The target was 5-formyltetrahydrofolate cyclo-ligase from Micrococcales, possibly a single domain of the enzyme.

Target sequence: MSGTVQPYPVPHSGQDVGEAKDALRAAIRAEREKRSPRVRARAGADLAQVVGDLPQVREARCVAAYVSRPTEPDTLPLLEMLAGRGVRVLLPVLGSGLQRDWAWFTTADDLQVRAPGRPPEPGGPTLGAGALVEAEAIVAP

Starting binder, a 114-residue nanobody: QVQLVESGGGLVQAGGSLRLSCAASGSIEDYNHTGWYRQAPGKQRELVAAIFSDGLIIYADSVKGRFTLSRDNAKNTVYLQMNSLKPEDTAVYYCNVNARSQYWGQGTQVTVSS

Predicted complex (target, then binder):
Amino acid sequence: MSGTVQPYPVPHSGQDVGEAKDALRAAIRAEREKRSPRVRARAGADLAQVVGDLPQVREARCVAAYVSRPTEPDTLPLLEMLAGRGVRVLLPVLGSGLQRDWAWFTTADDLQVRAPGRPPEPGGPTLGAGALVEAEAIVAP
Amino acid sequence: QVQLVESGGGLVQAGGSLRLSCAASGSIEDYNHTGWYRQAPGKQRELVAAIFSDGLIIYADSVKGRFTLSRDNAKNTVYLQMNSLKPEDTAVYYCNVNARSQYWGQGTQVTVSS
Repeated sequence: MSGTVQPYPVPHSGQDVGEAKDALRAAIRAEREKRSPRVRARAGADLAQVVGDLPQVREARCVAAYVSRPTEPDTLPLLEMLAGRGVRVLLPVLGSGLQRDWAWFTTADDLQVRAPGRPPEPGGPTLGAGALVEAEAIVAP
Repeated sequence: QVQLVESGGGLVQAGGSLRLSCAASGSIEDYNHTGWYRQAPGKQRELVAAIFSDGLIIYADSVKGRFTLSRDNAKNTVYLQMNSLKPEDTAVYYCNVNARSQYWGQGTQVTVSS
């Protein structure tokens, strides 16, 4: 997993996040190749703790993130932790013309599988590609 | 330990209206959002409408323009006004409060006959 926290749209502090991210990413990548549901769940809990404690994420009131694929550490624990802190979470959805769009995460129960092989998406309304400007931190694969 | 009590469900003919209420029995602070979800037989639970702590309200596309979500902060109560009901709206409706914990009501049945 490469739970990258990027300093976007603010052009700062990527270096400190990058070092922590690189170490975590390497550890998660090694574990990905030996998948079991239990290993994936533990990796997801670890991801939530590490990423959730990063200063850029702890201080954010709006975070853009993603729903992980089955072969990646589970991001759902992180999404639920952020929501429980009162952080608004943007998740990608597929818009018209294969353009990236966004929708608010509410609960895991509302994550809908729209197509085989694609990550689930929130069922609420799409916000437009420009909604990403509201994110004070971005967590990417 | 918070309990959510839904009321206002029932049987109604297509084109009719219902108003759902969800009252919280305890204090909920610093919530992210609160609102309504529904689950029809054989389907996944889905968002109907939610209001975030900053006042942002979102609606599922299938109910936009027909349903109105509102909140009475003094009563710790969230309402869902459902107008122009369709048979497709038939489901168990659940109140949800997402805070440091998630709280769910036990659900109220809404049945819309054709």

The site comprised the target's helical residues Glu80, Ala83, Gly84 and Ala108 to Asp110, strand residues Arg88 and Trp104, and loop residues including Gly86, Val87, Phe105 to Thr107 and Pro125. Numbering ran sequentially along each chain rather than following an antibody scheme. All structures and outcomes were computed, not measured at the bench. Every mutation was made in the binder and compared with the reference, meaning the best design so far.

## Mutant 1

Ile58 went to Thr and Tyr59 to Leu in CDR2. Ile58 had packed against target Trp104 and Pro125, while Tyr59 grazed Pro125. The pair was predicted to hurt binding badly. No reliable pose emerged, perhaps because the smaller, polar threonine covered that nonpolar patch poorly. The starting design remained the reference.

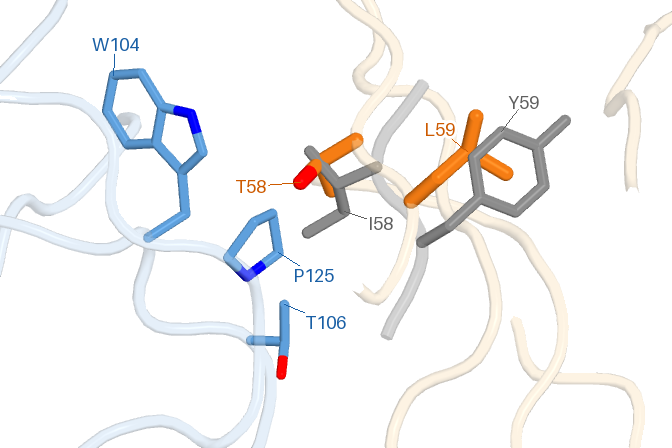
Ile58 to Thr and Tyr59 to Leu near target Trp104 and Pro125, with old side chains gray, new ones orange and target residues blue. Here and below, any dashes link polar atoms that lie close in one sampled model; the text goes by what most predictions agree on, which may be fewer bonds.

## Mutant 2

Asn98 went to Val and Gln102 to His in CDR3. Both had lightly touched target Thr107, with Asn98 also near Ala83, Gly84 and Thr106, and Gln102 near Glu80. The modelled grip stayed about the same. His102 packed against target Glu80 and binder Asn32 gained a hydrogen bond to the target Val87 backbone, but neither mutation was kept.

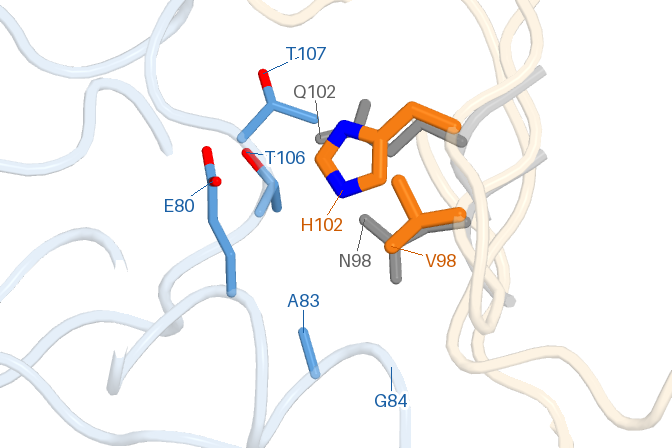
Asn98 to Val and Gln102 to His near target Glu80, Thr106 and Thr107.

## Mutant 3

Phe52 to Arg replaced a CDR2 ring that lay against target Arg88 and Trp104. Predictions indicated that binding would be severely compromised. The complex could not be placed with confidence, plausibly because ring packing was lost and a positive charge now faced target Arg88.

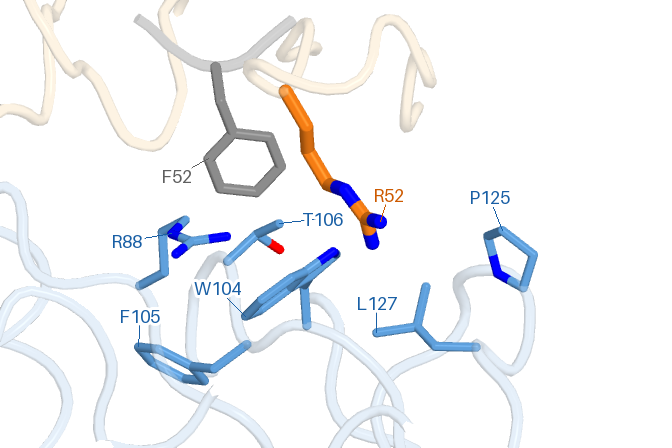
Phe52 to Arg beside target Arg88 and Trp104.

## Mutant 4

Asn32 to His in CDR1 accompanied Leu56 to Trp in CDR2. Asn32 had rested on target Ala83 and Gly86, and Leu56 on Arg88 and Trp104. The model suggested much looser binding. No dependable pose was found, and either bulkier side chain could have crowded the interface.

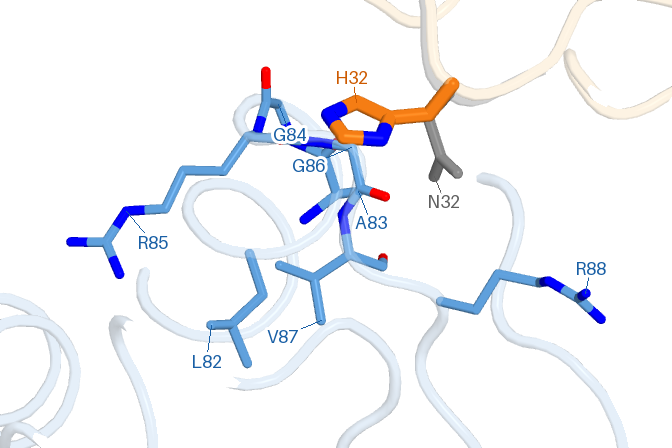
Asn32 to His, overlaid on the earlier pose, near target Ala83, Gly86 and Val87.

## Mutant 5

Asn32 went to Met and Ile58 to Val, altering the contacts with target Ala83 and Gly86 and with target Trp104 and Pro125, respectively. Predicted affinity was far lower than the reference's. The pose was uncertain. Methionine may have been too long or valine too short, but their effects could not be separated.

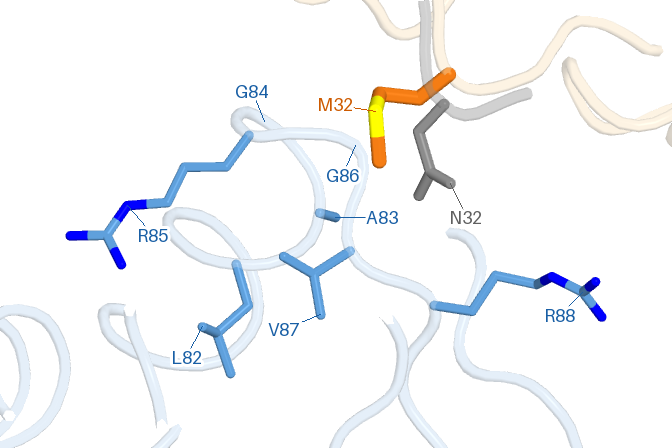
Asn32 to Met, overlaid on the earlier pose, near target Ala83, Gly86 and Val87.

## Mutant 6

Leu56 to Asp changed the side chain covering target Arg88 and Trp104. This was computed to hurt binding greatly, leaving no convincing pose. Although aspartate can pair with arginine, binder Asp54 already did so, and position 56 probably needed a nonpolar surface instead.

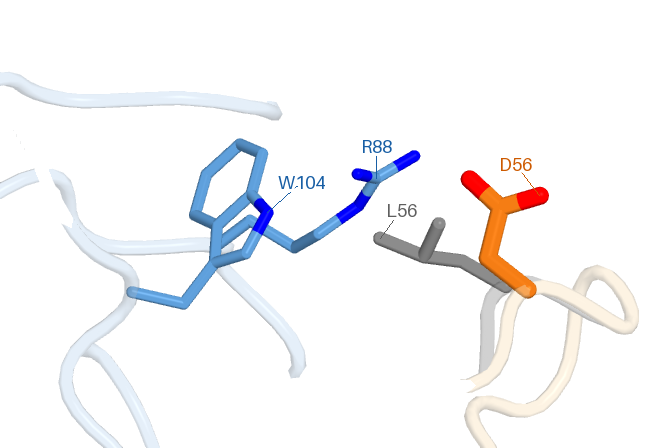
Leu56 to Asp, overlaid on the earlier pose, beside target Arg88 and Trp104.

## Mutant 7

Arg100 to Glu reversed the charge of a CDR3 residue that only brushed target Gly84. The predicted grip loosened. Glu100 made the same faint contact, so contacts did not explain the loss, though a negative charge may have suited this acidic part of the target poorly.

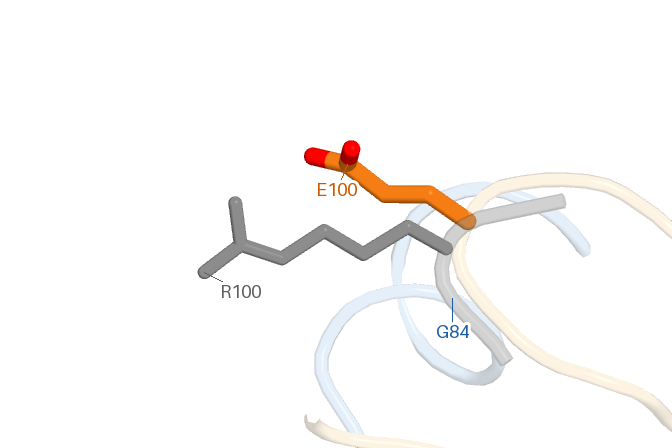
Arg100 to Glu near target Gly84.

## Mutant 8

Asn98 went to Ser and Arg100 to Thr. Both had skimmed target Gly84, and Asn98 also Ala83, Thr106 and Thr107. Binding was expected to suffer. Ser98 reached only target Thr107, while Thr100 still skimmed Gly84. Binder Asn32 traded packing on target Gly86 for a hydrogen bond to the Val87 backbone. The shorter side chains may have left the interface less filled.

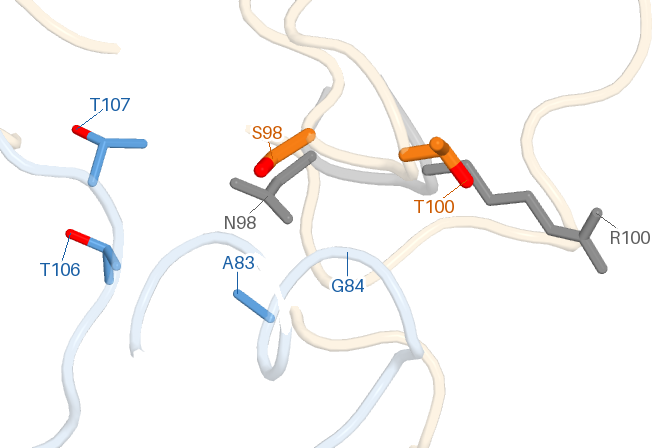
Asn98 to Ser and Arg100 to Thr near target Gly84, Thr106 and Thr107.

## Mutant 9

His33 to Asn altered a CDR1 residue packed against target Thr106. The modelled complex suggested tighter binding. Asn33 kept that packing and added a hydrogen bond to the Thr106 backbone, which its compact amide probably reached more easily than the ring could. Binder Phe52 also gained contact with target Thr106, and binder Asn32 bonded to the target Val87 backbone. This mutant became the reference.

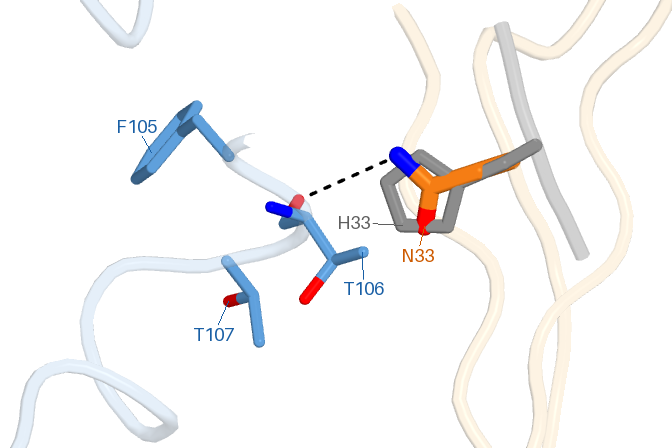
His33 to Asn beside target Phe105, Thr106 and Thr107.

## Mutant 10

Tyr59 went to Phe and Arg100 to Leu, two residues in slight contact with target Pro125 and Gly84, respectively. Computed affinity was lower. Leu100 packed on target Gly84, and binder Trp104 gained a hydrogen bond to target Asp109. These added contacts left the decline unexplained.

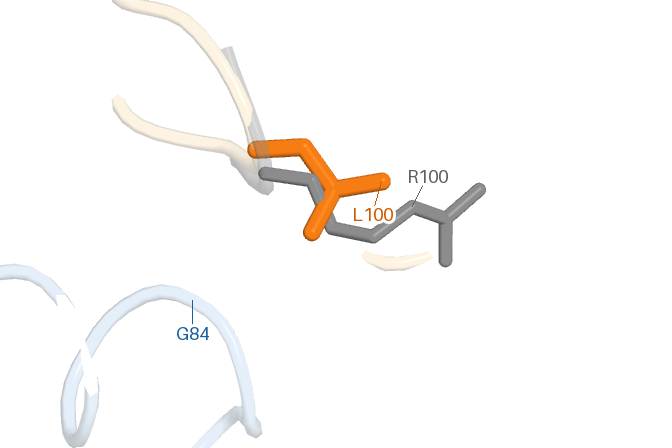
Arg100 to Leu near target Gly84.

## Mutant 11

Asn32 to Arg replaced a residue that packed on target Ala83 and Gly86 and hydrogen-bonded to the Ala83 and Val87 backbones. The mutation was predicted to hurt binding sharply. Arg32 lay against target Ala83 and Gly84 without either bond, and binder Phe52 lost contact with target Arg88. Like histidine and methionine, arginine was probably too large here.

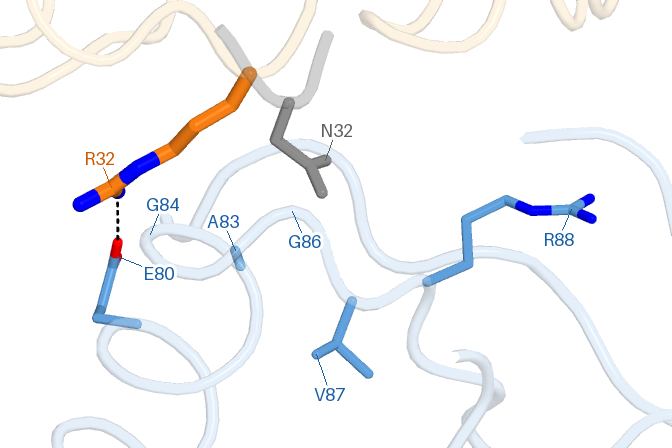
Asn32 to Arg near target Ala83, Gly84, Gly86 and Val87.

## Mutant 12

Phe52 went to Leu and Asn98 to Met. Phe52 had covered target Arg88, Trp104 and Thr106, and Asn98 had bonded to the Thr106 backbone. The modelled grip loosened drastically, with no trustworthy pose. Losing the flat ring, the polar amide or both could have been responsible.

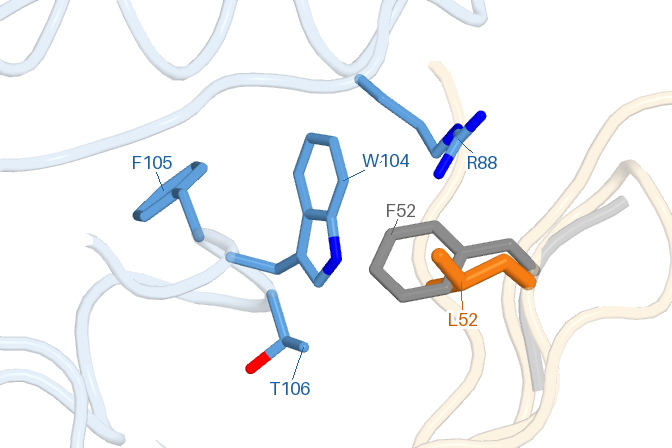
Phe52 to Leu, overlaid on the earlier pose, near target Arg88, Trp104 and Thr106.

## Mutant 13

Ile58 went to Thr and Arg100 to Ser. Ile58 had sat against target Trp104 and Pro125, and Arg100 at the edge of Gly84. Binding was predicted to be heavily compromised. Thr58 only grazed its partners, while Ser100 stayed marginal. Reduced nonpolar packing at 58 was a likely contributor, though never tested alone.

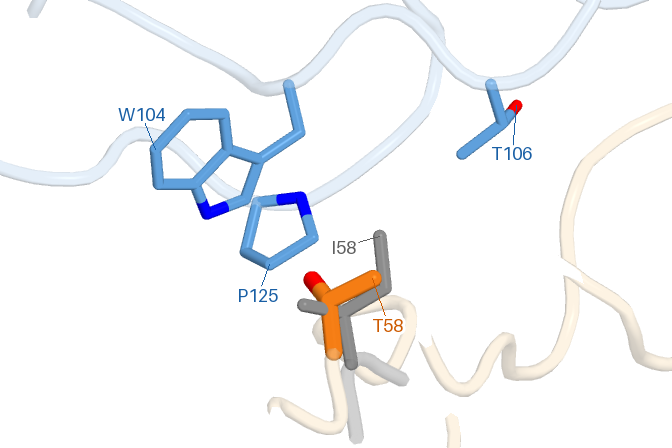
Ile58 to Thr near target Trp104, Thr106 and Pro125.

## Mutant 14

Leu56 went to Ile and Arg100 to Tyr. Leu56 had packed on target Arg88 and Trp104, and Arg100 had brushed Gly84. The model suggested essentially unchanged binding. Ile56 retained only target Arg88, Tyr100 met target Met81, and binder Asn98 bonded to target Thr107. Such gains may have offset lost framework contacts, including binder Arg45's salt bridge to target Asp109. The reference stayed.

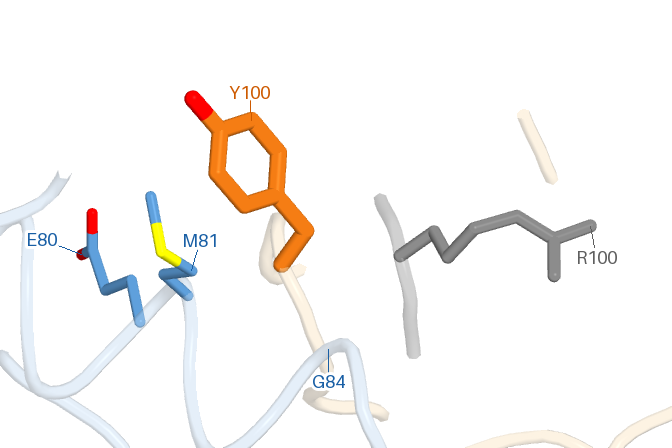
Arg100 to Tyr near target Glu80, Met81 and Gly84.

## Mutant 15

Asn33 went to Thr and Phe52 to Tyr. Asn33 had bonded to the target Thr106 backbone, beside Phe52's contacts with target Arg88, Trp104 and Thr106. Predicted affinity fell steeply, and no clear pose remained. Threonine may have missed the bond, or tyrosine's hydroxyl may have lacked room.

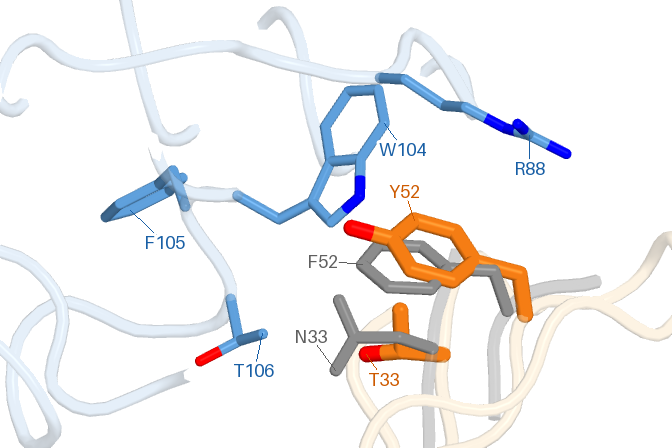
Phe52 to Tyr and Asn33 to Thr near target Arg88, Trp104 and Thr106.

## Mutant 16

Ser53 went to Asn and Tyr59 to Leu in CDR2. Ser53 had no consistent target contact, and Tyr59 grazed target Pro125. The pair was computed to help binding. Asn53 reached the target Gly86 backbone with a hydrogen bond, a possible source of the gain, while Leu59 remained peripheral. Binder Arg45 lost its salt bridge to target Asp109, which binder Trp104 now hydrogen-bonded. Both mutations entered the reference.

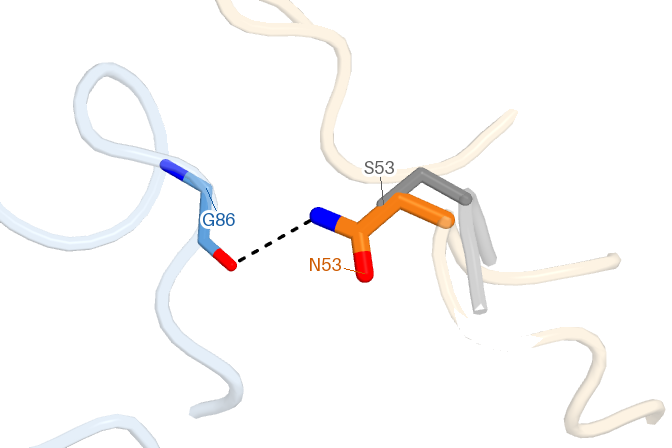
Ser53 to Asn beside target Gly86.

## Mutant 17

Asp30 went to Ser in CDR1 and Leu59 to Phe. Asp30 had lightly touched target Ala83, Gly84 and Gly86, and Leu59 target Pro125. The predicted grip tightened. Ser30 made no lasting contact, Phe59 stayed peripheral, and Asn53 lost its bond to target Gly86. Binder Asn98, however, gained packing on target Thr106 and a hydrogen bond to Thr107, suggesting an indirect benefit. This mutant became the reference.

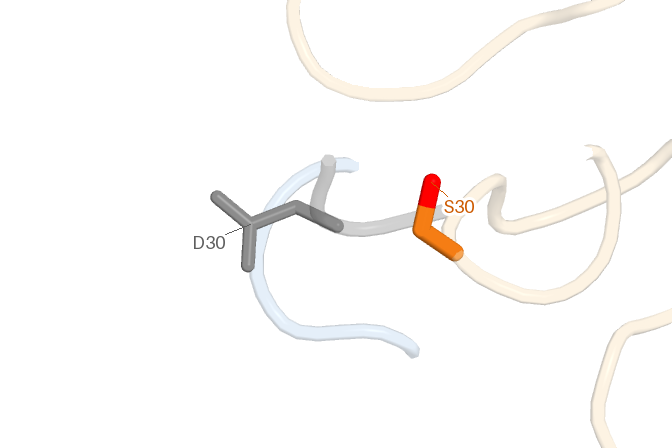
Asp30 to Ser, with the old binder overlaid on the new pose and no target residue close enough to draw.

## Mutant 18

Leu56 went to Pro and Ala99 to Val in CDR3. Leu56 had covered target Arg88 and Trp104, and Ala99 had skimmed Glu80, Ala83 and Gly84. Binding was expected to be greatly compromised. Pro56 kept only target Arg88, and Val99 made a backbone hydrogen bond with target Gly84. Binder Asn98 lost its packing on target Thr106 and Thr107 and its bond to Thr107. Proline's rigidity or valine's bulk may have shifted the loops.

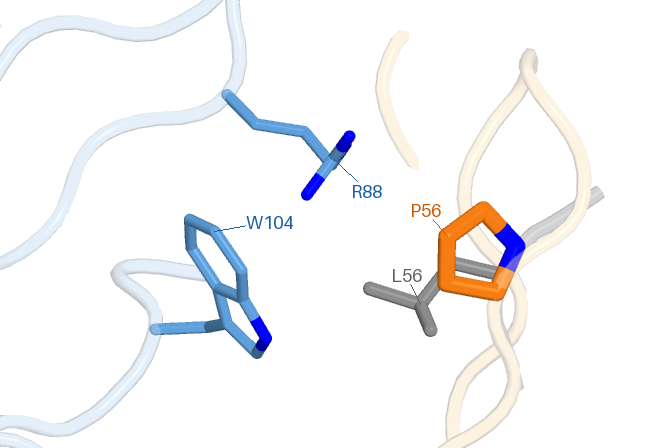
Leu56 to Pro beside target Arg88 and Trp104.

## The resulting design

The best design was mutant 17, predicted to bind far better than the start, with a confidently modelled interface. It carried Asp30 to Ser, His33 to Asn, Ser53 to Asn and Tyr59 to Phe.

Final sequence: QVQLVESGGGLVQAGGSLRLSCAASGSIESYNNTGWYRQAPGKQRELVAAIFNDGLIIFADSVKGRFTLSRDNAKNTVYLQMNSLKPEDTAVYYCNVNARSQYWGQGTQVTVSS

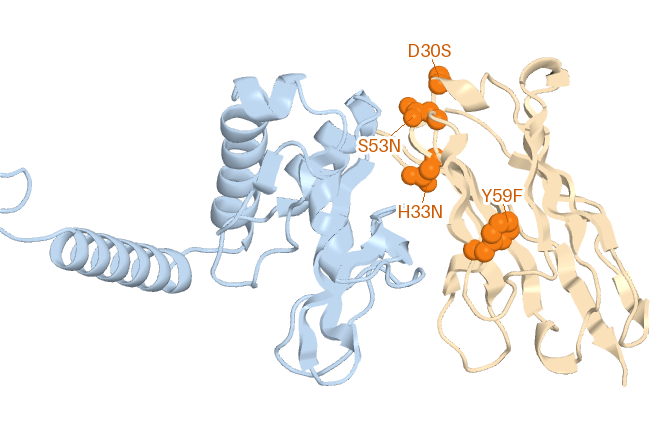
The whole final complex, with the target pale blue, the binder pale orange and side chains differing from the start as orange spheres.

The predictions favored nonpolar cover over target Arg88 and Trp104, supplied by binder Phe52, Leu56 and Ile58, with binder Asp54 pairing with Arg88. They also favored compact amides facing the target's backbone: binder Asn32 at target Val87, and binder Asn33 and Asn98 at target Thr106. Binder Tyr37, Gln102 and Trp104 added hydrogen bonds along target Thr106 to Asp109.

The changes to avoid were larger side chains at binder position 32, charge at 52 or 56, and acid at 100. Other replacements of Phe52 and smaller residues at 58 also fared poorly, though only in paired mutants. Binder position 59 appeared tolerant, and extra contacts alone did not reliably improve predicted binding.